Designing a minibinder against a DUF2089 domain-containing protein

A single tyrosine, the only one in the target sequence, stands in a largely helical site among leucines, phenylalanines and charged side chains. The target is a bacterial DUF2089 domain-containing protein, possibly one domain of it, and the binder is a 63-residue miniprotein. Every structure and outcome here is computed, and no affinity has been measured.

Target sequence: MARLIGACPSCDSPMIVRRLECPECGTGVDGHFDAGPLARLNREQLAFVETFLRARGKIKDVEEELGISYPTVVARLNDVLVALGFETGEDPRDAERRQRILDELAAGRISAAEAAEQLRALAARDG

Starting binder: MSRKKRKKLVDMLAANYEIIELFEDNLRRNDKADDETRGILMRIIAAIQADQVEIIEELEEDE

Structure prediction before any mutation:
Amino acid sequence: MARLIGACPSCDSPMIVRRLECPECGTGVDGHFDAGPLARLNREQLAFVETFLRARGKIKDVEEELGISYPTVVARLNDVLVALGFETGEDPRDAERRQRILDELAAGRISAAEAAEQLRALAARDG
Amino acid sequence: MSRKKRKKLVDMLAANYEIIELFEDNLRRNDKADDETRGILMRIIAAIQADQVEIIEELEEDE
């Protein structure tokens, strides 16, 4: 069965669905149906999302299943977010503060509990 | 645990925080996302947050 086309091949606008049919009983429904946000993803991106959800967001499991590096998993997720129309406005200073905490944790200079507390406090500043 | 394993766990934690910030920031700023998209993002955030707890617990067990 062919994959649903999510974007117009001429103008890249979202496609709509006009007819659905039940394969069990043959009931047809005609209308103007949104193809949904996942229809914007290409085949590879959709397979990645399915893997990511099956892993329940556990990037370690995605890394193992796909045989790709942890940074590559993160990059692919970011590409999916962009394809879905999402953007980030994170302050670069907050990203830098977060990285400093993580560097201290990696070096063993703070405990995991201390790092979690500091990261929690950093996130609360945005709230 | 070895330095390599500790570094890997910390890198996983760093990636999780980056993803959570991306999703939360998009939820805060994108008022045009429909309810279905918002629901999906919230479930993903919750799953990643659960993974963060497991990573922290693994790091703590080795301390």

The starting design cannot be placed on the target with confidence. Each step makes one or two swaps in the current lead, the best design so far, and is judged against it.

1. Val10Tyr and Ala15Met, both in the binder's first helix, are together predicted to diminish binding. Neither the start nor the variant has a reliable pose, so contacts cannot explain the difference. The starting design remains the current lead.

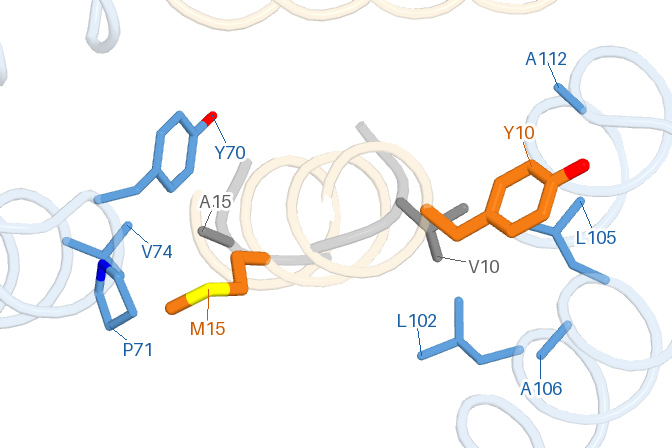
Val10Tyr and Ala15Met near target Tyr70, Val74, Leu102 and Leu105, with old side chains in gray, new ones in orange and target residues in blue. In every panel, a dashed line is a polar contact in that particular model; the discussion ignores those that don't recur across predictions.

2. Ala14Met with Phe23Gln, in the same helix, is expected to give a weaker binder. The pair enlarges one side chain and trades an aromatic ring for a polar amide, but the pose stays uncertain and neither swap can be singled out. Both are dropped.

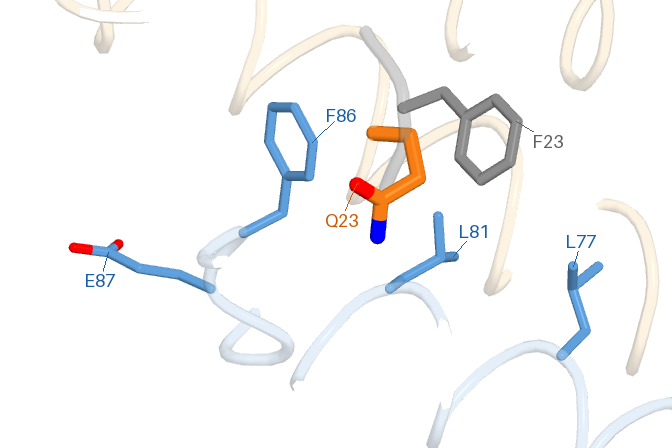
Phe23Gln with target Leu77, Leu81, Phe86 and Glu87.

3. Asp25Arg is predicted to boost binding. A defined pose emerges, in which the first-helix arginine hydrogen-bonds to the backbone of target Thr88 and Gly89 and rests against Glu90. A long, positive hydrogen-bond donor plausibly suits this acidic loop better than a short carboxylate. The variant becomes the current lead.

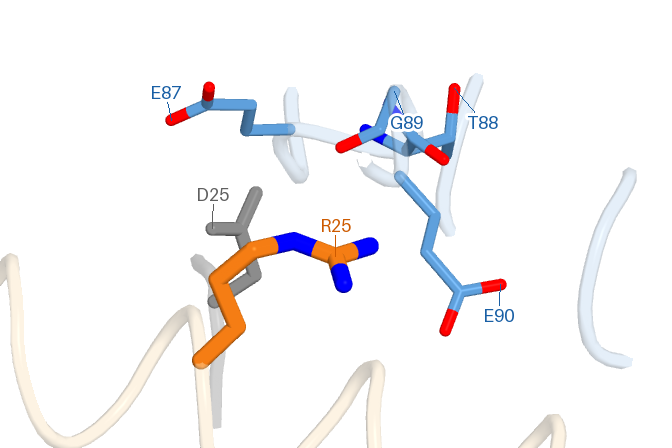
Asp25Arg beside the target loop from Glu87 to Glu90.

4. Leu22Asn and Thr37Val are jointly predicted to be advantageous. Binder Leu22 lay against target Phe86 and Thr88; the asparagine keeps Thr88 and adds a hydrogen bond to Asn78, while binder Phe23 leaves Phe86. Position 37, in the second helix, makes no consistent contact before or after. The new bond is an appealing explanation, though this step cannot divide the credit. Both swaps are kept.

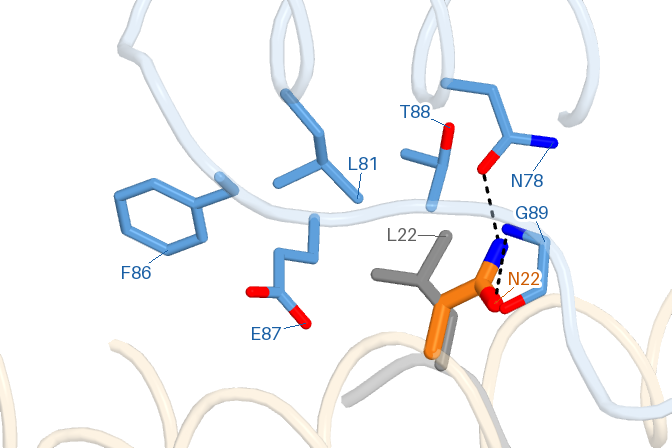
Leu22Asn among target Asn78, Leu81, Phe86 and Thr88.

5. With Glu21Tyr and Glu60Trp, the design is expected to be a weaker binder. The tyrosine leans on target Glu90 as the glutamate did, and the second-helix tryptophan settles on Ala113, which its predecessor only grazed. Elsewhere, hydrogen bonds vanish from binder Glu18 to target Asn78 and from binder Asp51 to the backbone of target Lys60. Those losses may outweigh the added packing, and the pair is discarded.

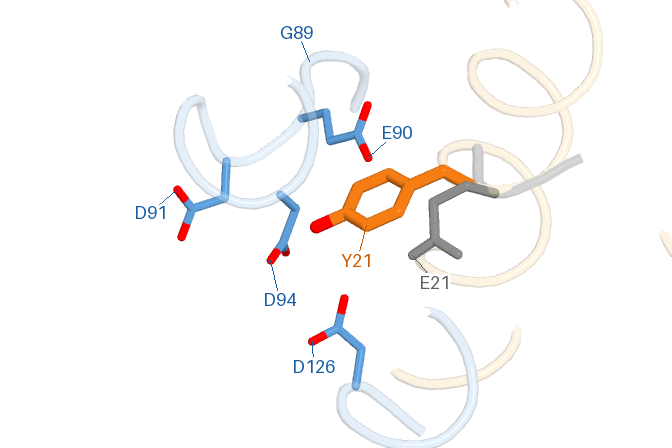
Glu21Tyr near target Glu90, Asp91, Asp94 and Asp126.

6. Asn22Gly is predicted to be severely damaging. The hydrogen bond to target Asn78 and the contact with Thr88 give way to a complex with no dependable pose. Glycine removes the amide and also tends to loosen helices, and either could contribute. Asn22 stays.

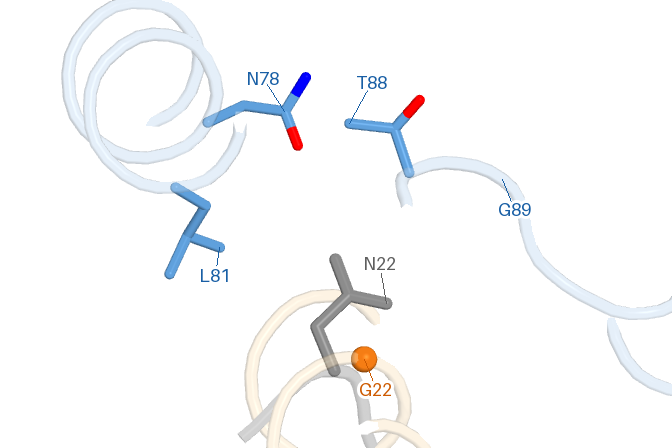
Asn22Gly with target Asn78, Leu81 and Thr88.

7. Met12Tyr is predicted to be helpful. The first-helix methionine touched only target Tyr70, whereas the tyrosine also reaches Ile59, Lys60 and Glu63 and hydrogen-bonds to Glu63. A broad ring with a polar tip seems well matched to this partly greasy, partly charged patch, even though binder Asn16 loses its hydrogen bond to Tyr70. This design takes over as the current lead.

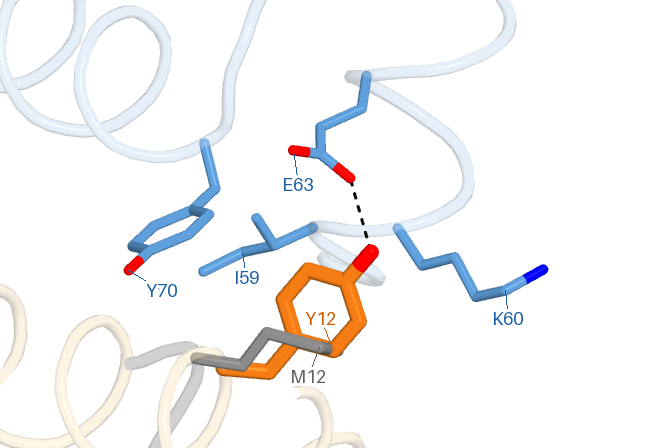
Met12Tyr among target Ile59, Lys60, Glu63 and Tyr70.

8. Val10Thr is predicted to diminish binding. Binder Val10 sits against target Leu102, Leu105 and Ala106, and threonine loses Leu102. The two side chains are nearly the same shape, which suggests that a hydroxyl is a poor substitute for a methyl on this nonpolar surface. Valine is retained.

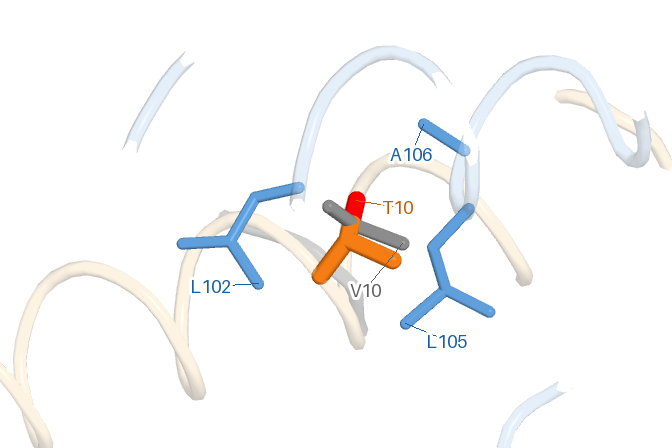
Val10Thr facing target Leu102, Leu105 and Ala106.

9. Asn22Leu, which restores the original residue, is expected to make a much weaker binder. Leucine lies against target Leu81 and Thr88 but cannot hydrogen-bond to Asn78. This isolates one of the swaps from step 4, albeit in a later background. Since glycine and leucine both fall well short, the amide itself probably matters, and it remains in the current lead.

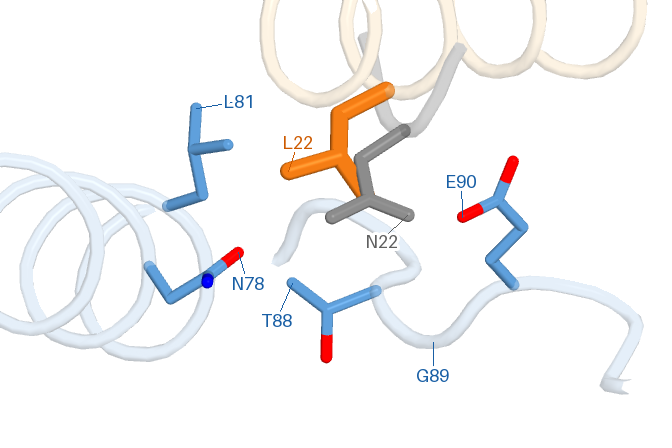
Asn22Leu with target Asn78, Leu81 and Thr88.

10. Ala15Trp combined with Glu36Tyr is predicted to be very harmful. The tryptophan adds target Pro71 to alanine's contact with Tyr70, but neighbouring binder Tyr12 loses its packing on Ile59 and Glu63. In the second helix, Glu36 touched target Pro37 and sat near the like-charged Asp34, while its replacement finds no lasting partner. Crowding around Tyr12 is a possible cause, though the swaps are not separated. Neither is kept.

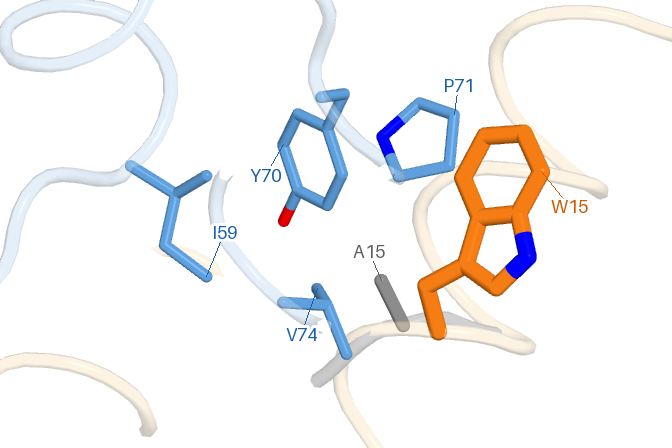
Ala15Trp beside target Ile59, Tyr70, Pro71 and Val74.

11. Tyr17Asn is predicted to diminish binding sharply. Both first-helix side chains contact target Arg98 and Leu119, and asparagine even gains a hydrogen bond to Arg98, so the contacts alone do not account for the drop. A ring may cover the leucine and the arginine's aliphatic stem better than a small amide can. The tyrosine stays.

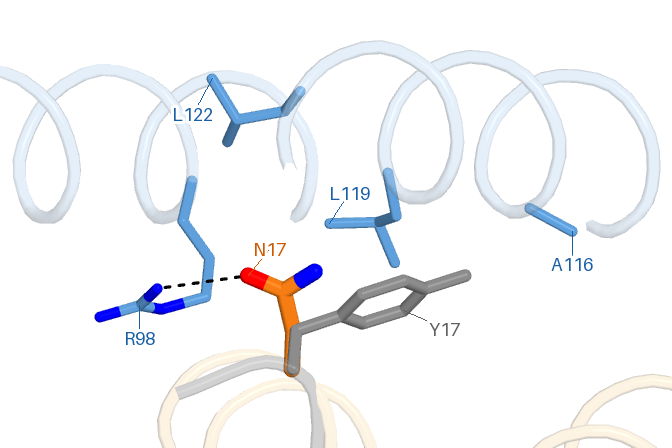
Tyr17Asn with target Arg98, Ala116 and Leu119.

12. A much weaker binder is expected from Ile40His. The isoleucine, in the second helix, lies on target Pro37 and Leu38, but histidine holds no stable contact, and binder Glu36 also leaves Pro37. A polar ring appears ill suited to this hydrophobic spot, despite a new salt bridge from binder Arg29 to target Glu87. The swap is rejected.

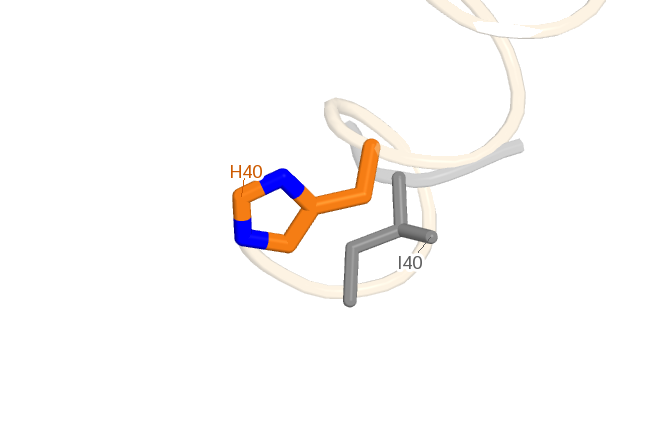
Ile40His, with the old binder laid onto the new pose and no target residue near enough to draw.

13. Ile44Pro is predicted to be highly damaging. Binder Ile44 rests on target Phe52, and with proline the complex can no longer be modelled confidently. Proline lacks the backbone NH that a helix relies on, so distortion of the second helix may matter as much as the lost contact. The current lead is unchanged.

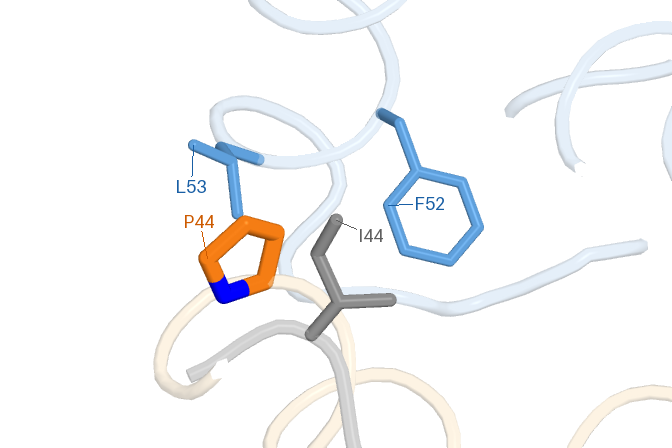
Ile44Pro near target Phe52 and Leu53, with the variant laid onto the earlier design's pose.

14. Arg28Pro is predicted to weaken binding greatly. The arginine only brushes target Asp126, and proline has no regular contact, yet the whole pose moves and distant binder Tyr12 loses target Ile59. So wide an effect from a marginal position suggests disruption of the first helix. Arg28 is retained.

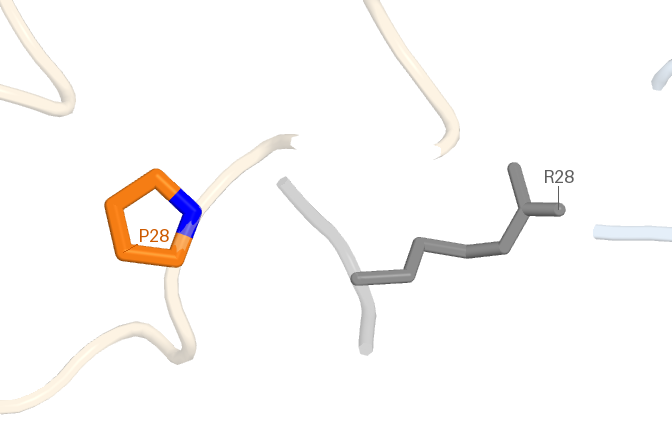
Arg28Pro, with the old binder laid onto the new pose and no target residue within drawing range.

15. Tyr17Ala is predicted to be harmful. Alanine still touches target Arg98 and Leu119, while binder Val10 loses target Ala106 and binder Leu13 loses target Leu102. The penalty is milder than with asparagine, so size is not the whole story: both lack the ring, but alanine is nonpolar and favors a helix, which may soften the loss. Tyr17 stays in place.

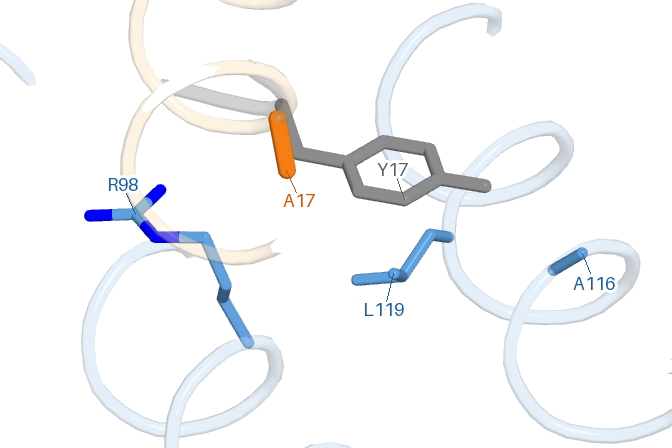
Tyr17Ala facing target Arg98, Ala116 and Leu119.

16. Phe23Leu is expected to yield a far weaker binder. Phenylalanine spans target Leu77 and Leu81, whereas leucine reaches only Leu81, and contacts further along the first helix also lapse. Hydrophobicity alone seems insufficient here without the reach of the ring. The swap is not carried forward.

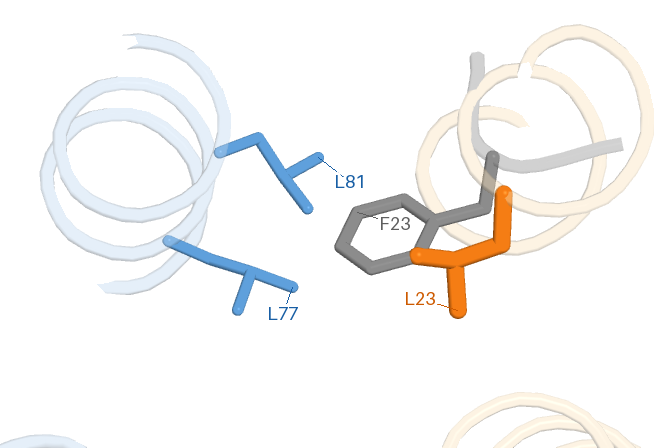
Phe23Leu against target Leu77 and Leu81.

17. Ile40Leu is predicted to boost binding. In place of isoleucine's packing on target Pro37 and Leu38, leucine lightly touches Leu38, Val49, Leu53 and Leu84. Binder Ala47 gains target Arg56, and binder Glu36 is no longer close to the like-charged target Asp34. Such light contacts explain the gain only in part, but leucine, unlike histidine, keeps the position nonpolar and may seat the helix better. The variant becomes the current lead.

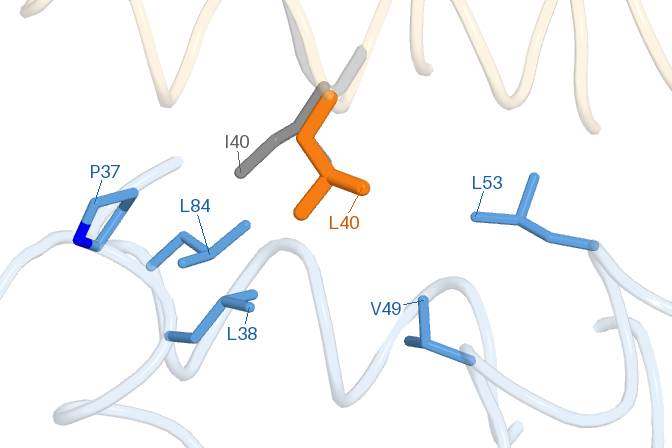
Ile40Leu among target Pro37, Leu38, Val49, Leu53 and Leu84.

18. Leu13Ile is predicted to be strongly damaging. Binder Leu13 skims target Leu102 and Leu105, while isoleucine packs on Leu102 alone. In the second helix, Ile48 loses target Ile59 and Asp51 loses target Gly57. Branching near the backbone might shift how the helices sit, but the local contacts do not explain so large a change. Leucine is kept.

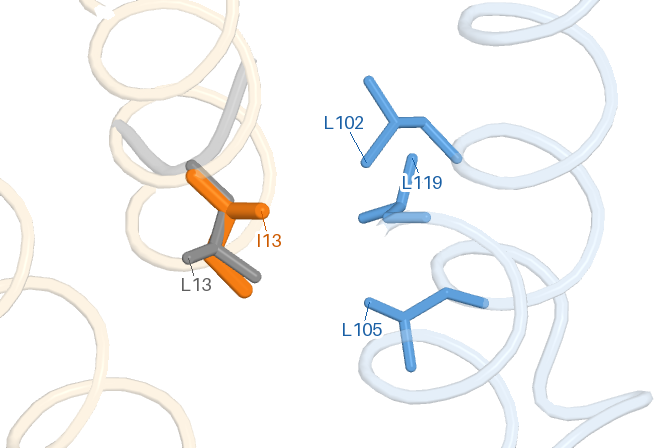
Leu13Ile with target Leu102, Leu105 and Leu119.

The best design overall comes from step 17 and carries Met12Tyr, Leu22Asn, Asp25Arg, Thr37Val and Ile40Leu. It has a confidently modelled interface and is expected to be a far stronger binder than the start.

Final binder: MSRKKRKKLVDYLAANYEIIENFERNLRRNDKADDEVRGLLMRIIAAIQADQVEIIEELEEDE

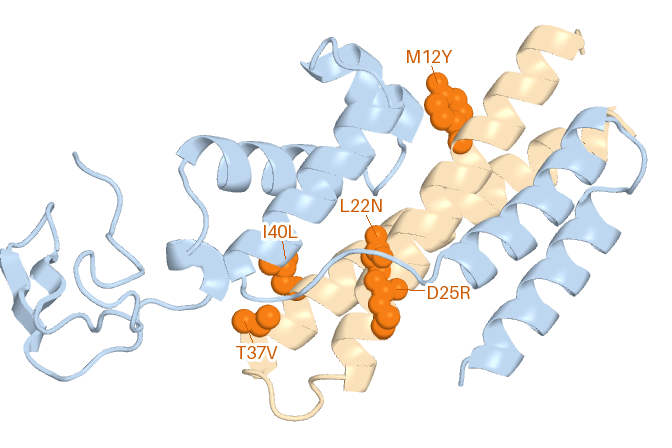
The final complex, with the target in pale blue, the binder in pale orange and side chains that differ from the start as orange spheres.

The predictions favor a first helix that matches both the nonpolar and the polar patches of this target. They prefer tyrosine at binder position 12, against target Tyr70 and Glu63; tyrosine at 17, on Arg98 and Leu119; and phenylalanine at 23, across Leu77 and Leu81. Valine at 10 and leucine at 13 suit the surface around target Leu102 and Leu105. The favored polar anchors are binder Asn22, bonded to target Asn78, and binder Arg25, bonded to the backbone of target Gly89.

On the second helix, the predictions prefer leucine at 40. The final model also places binder Val37 and Leu41 on target Phe86, and binder Ile44 and Ile48 on target Phe52, although most of these were not tested alone. The calculations disfavor proline within either helix, polar replacements at 10, 17 and 40, shrinking the rings at 17 and 23, isoleucine at 13, and giving up the amide at 22.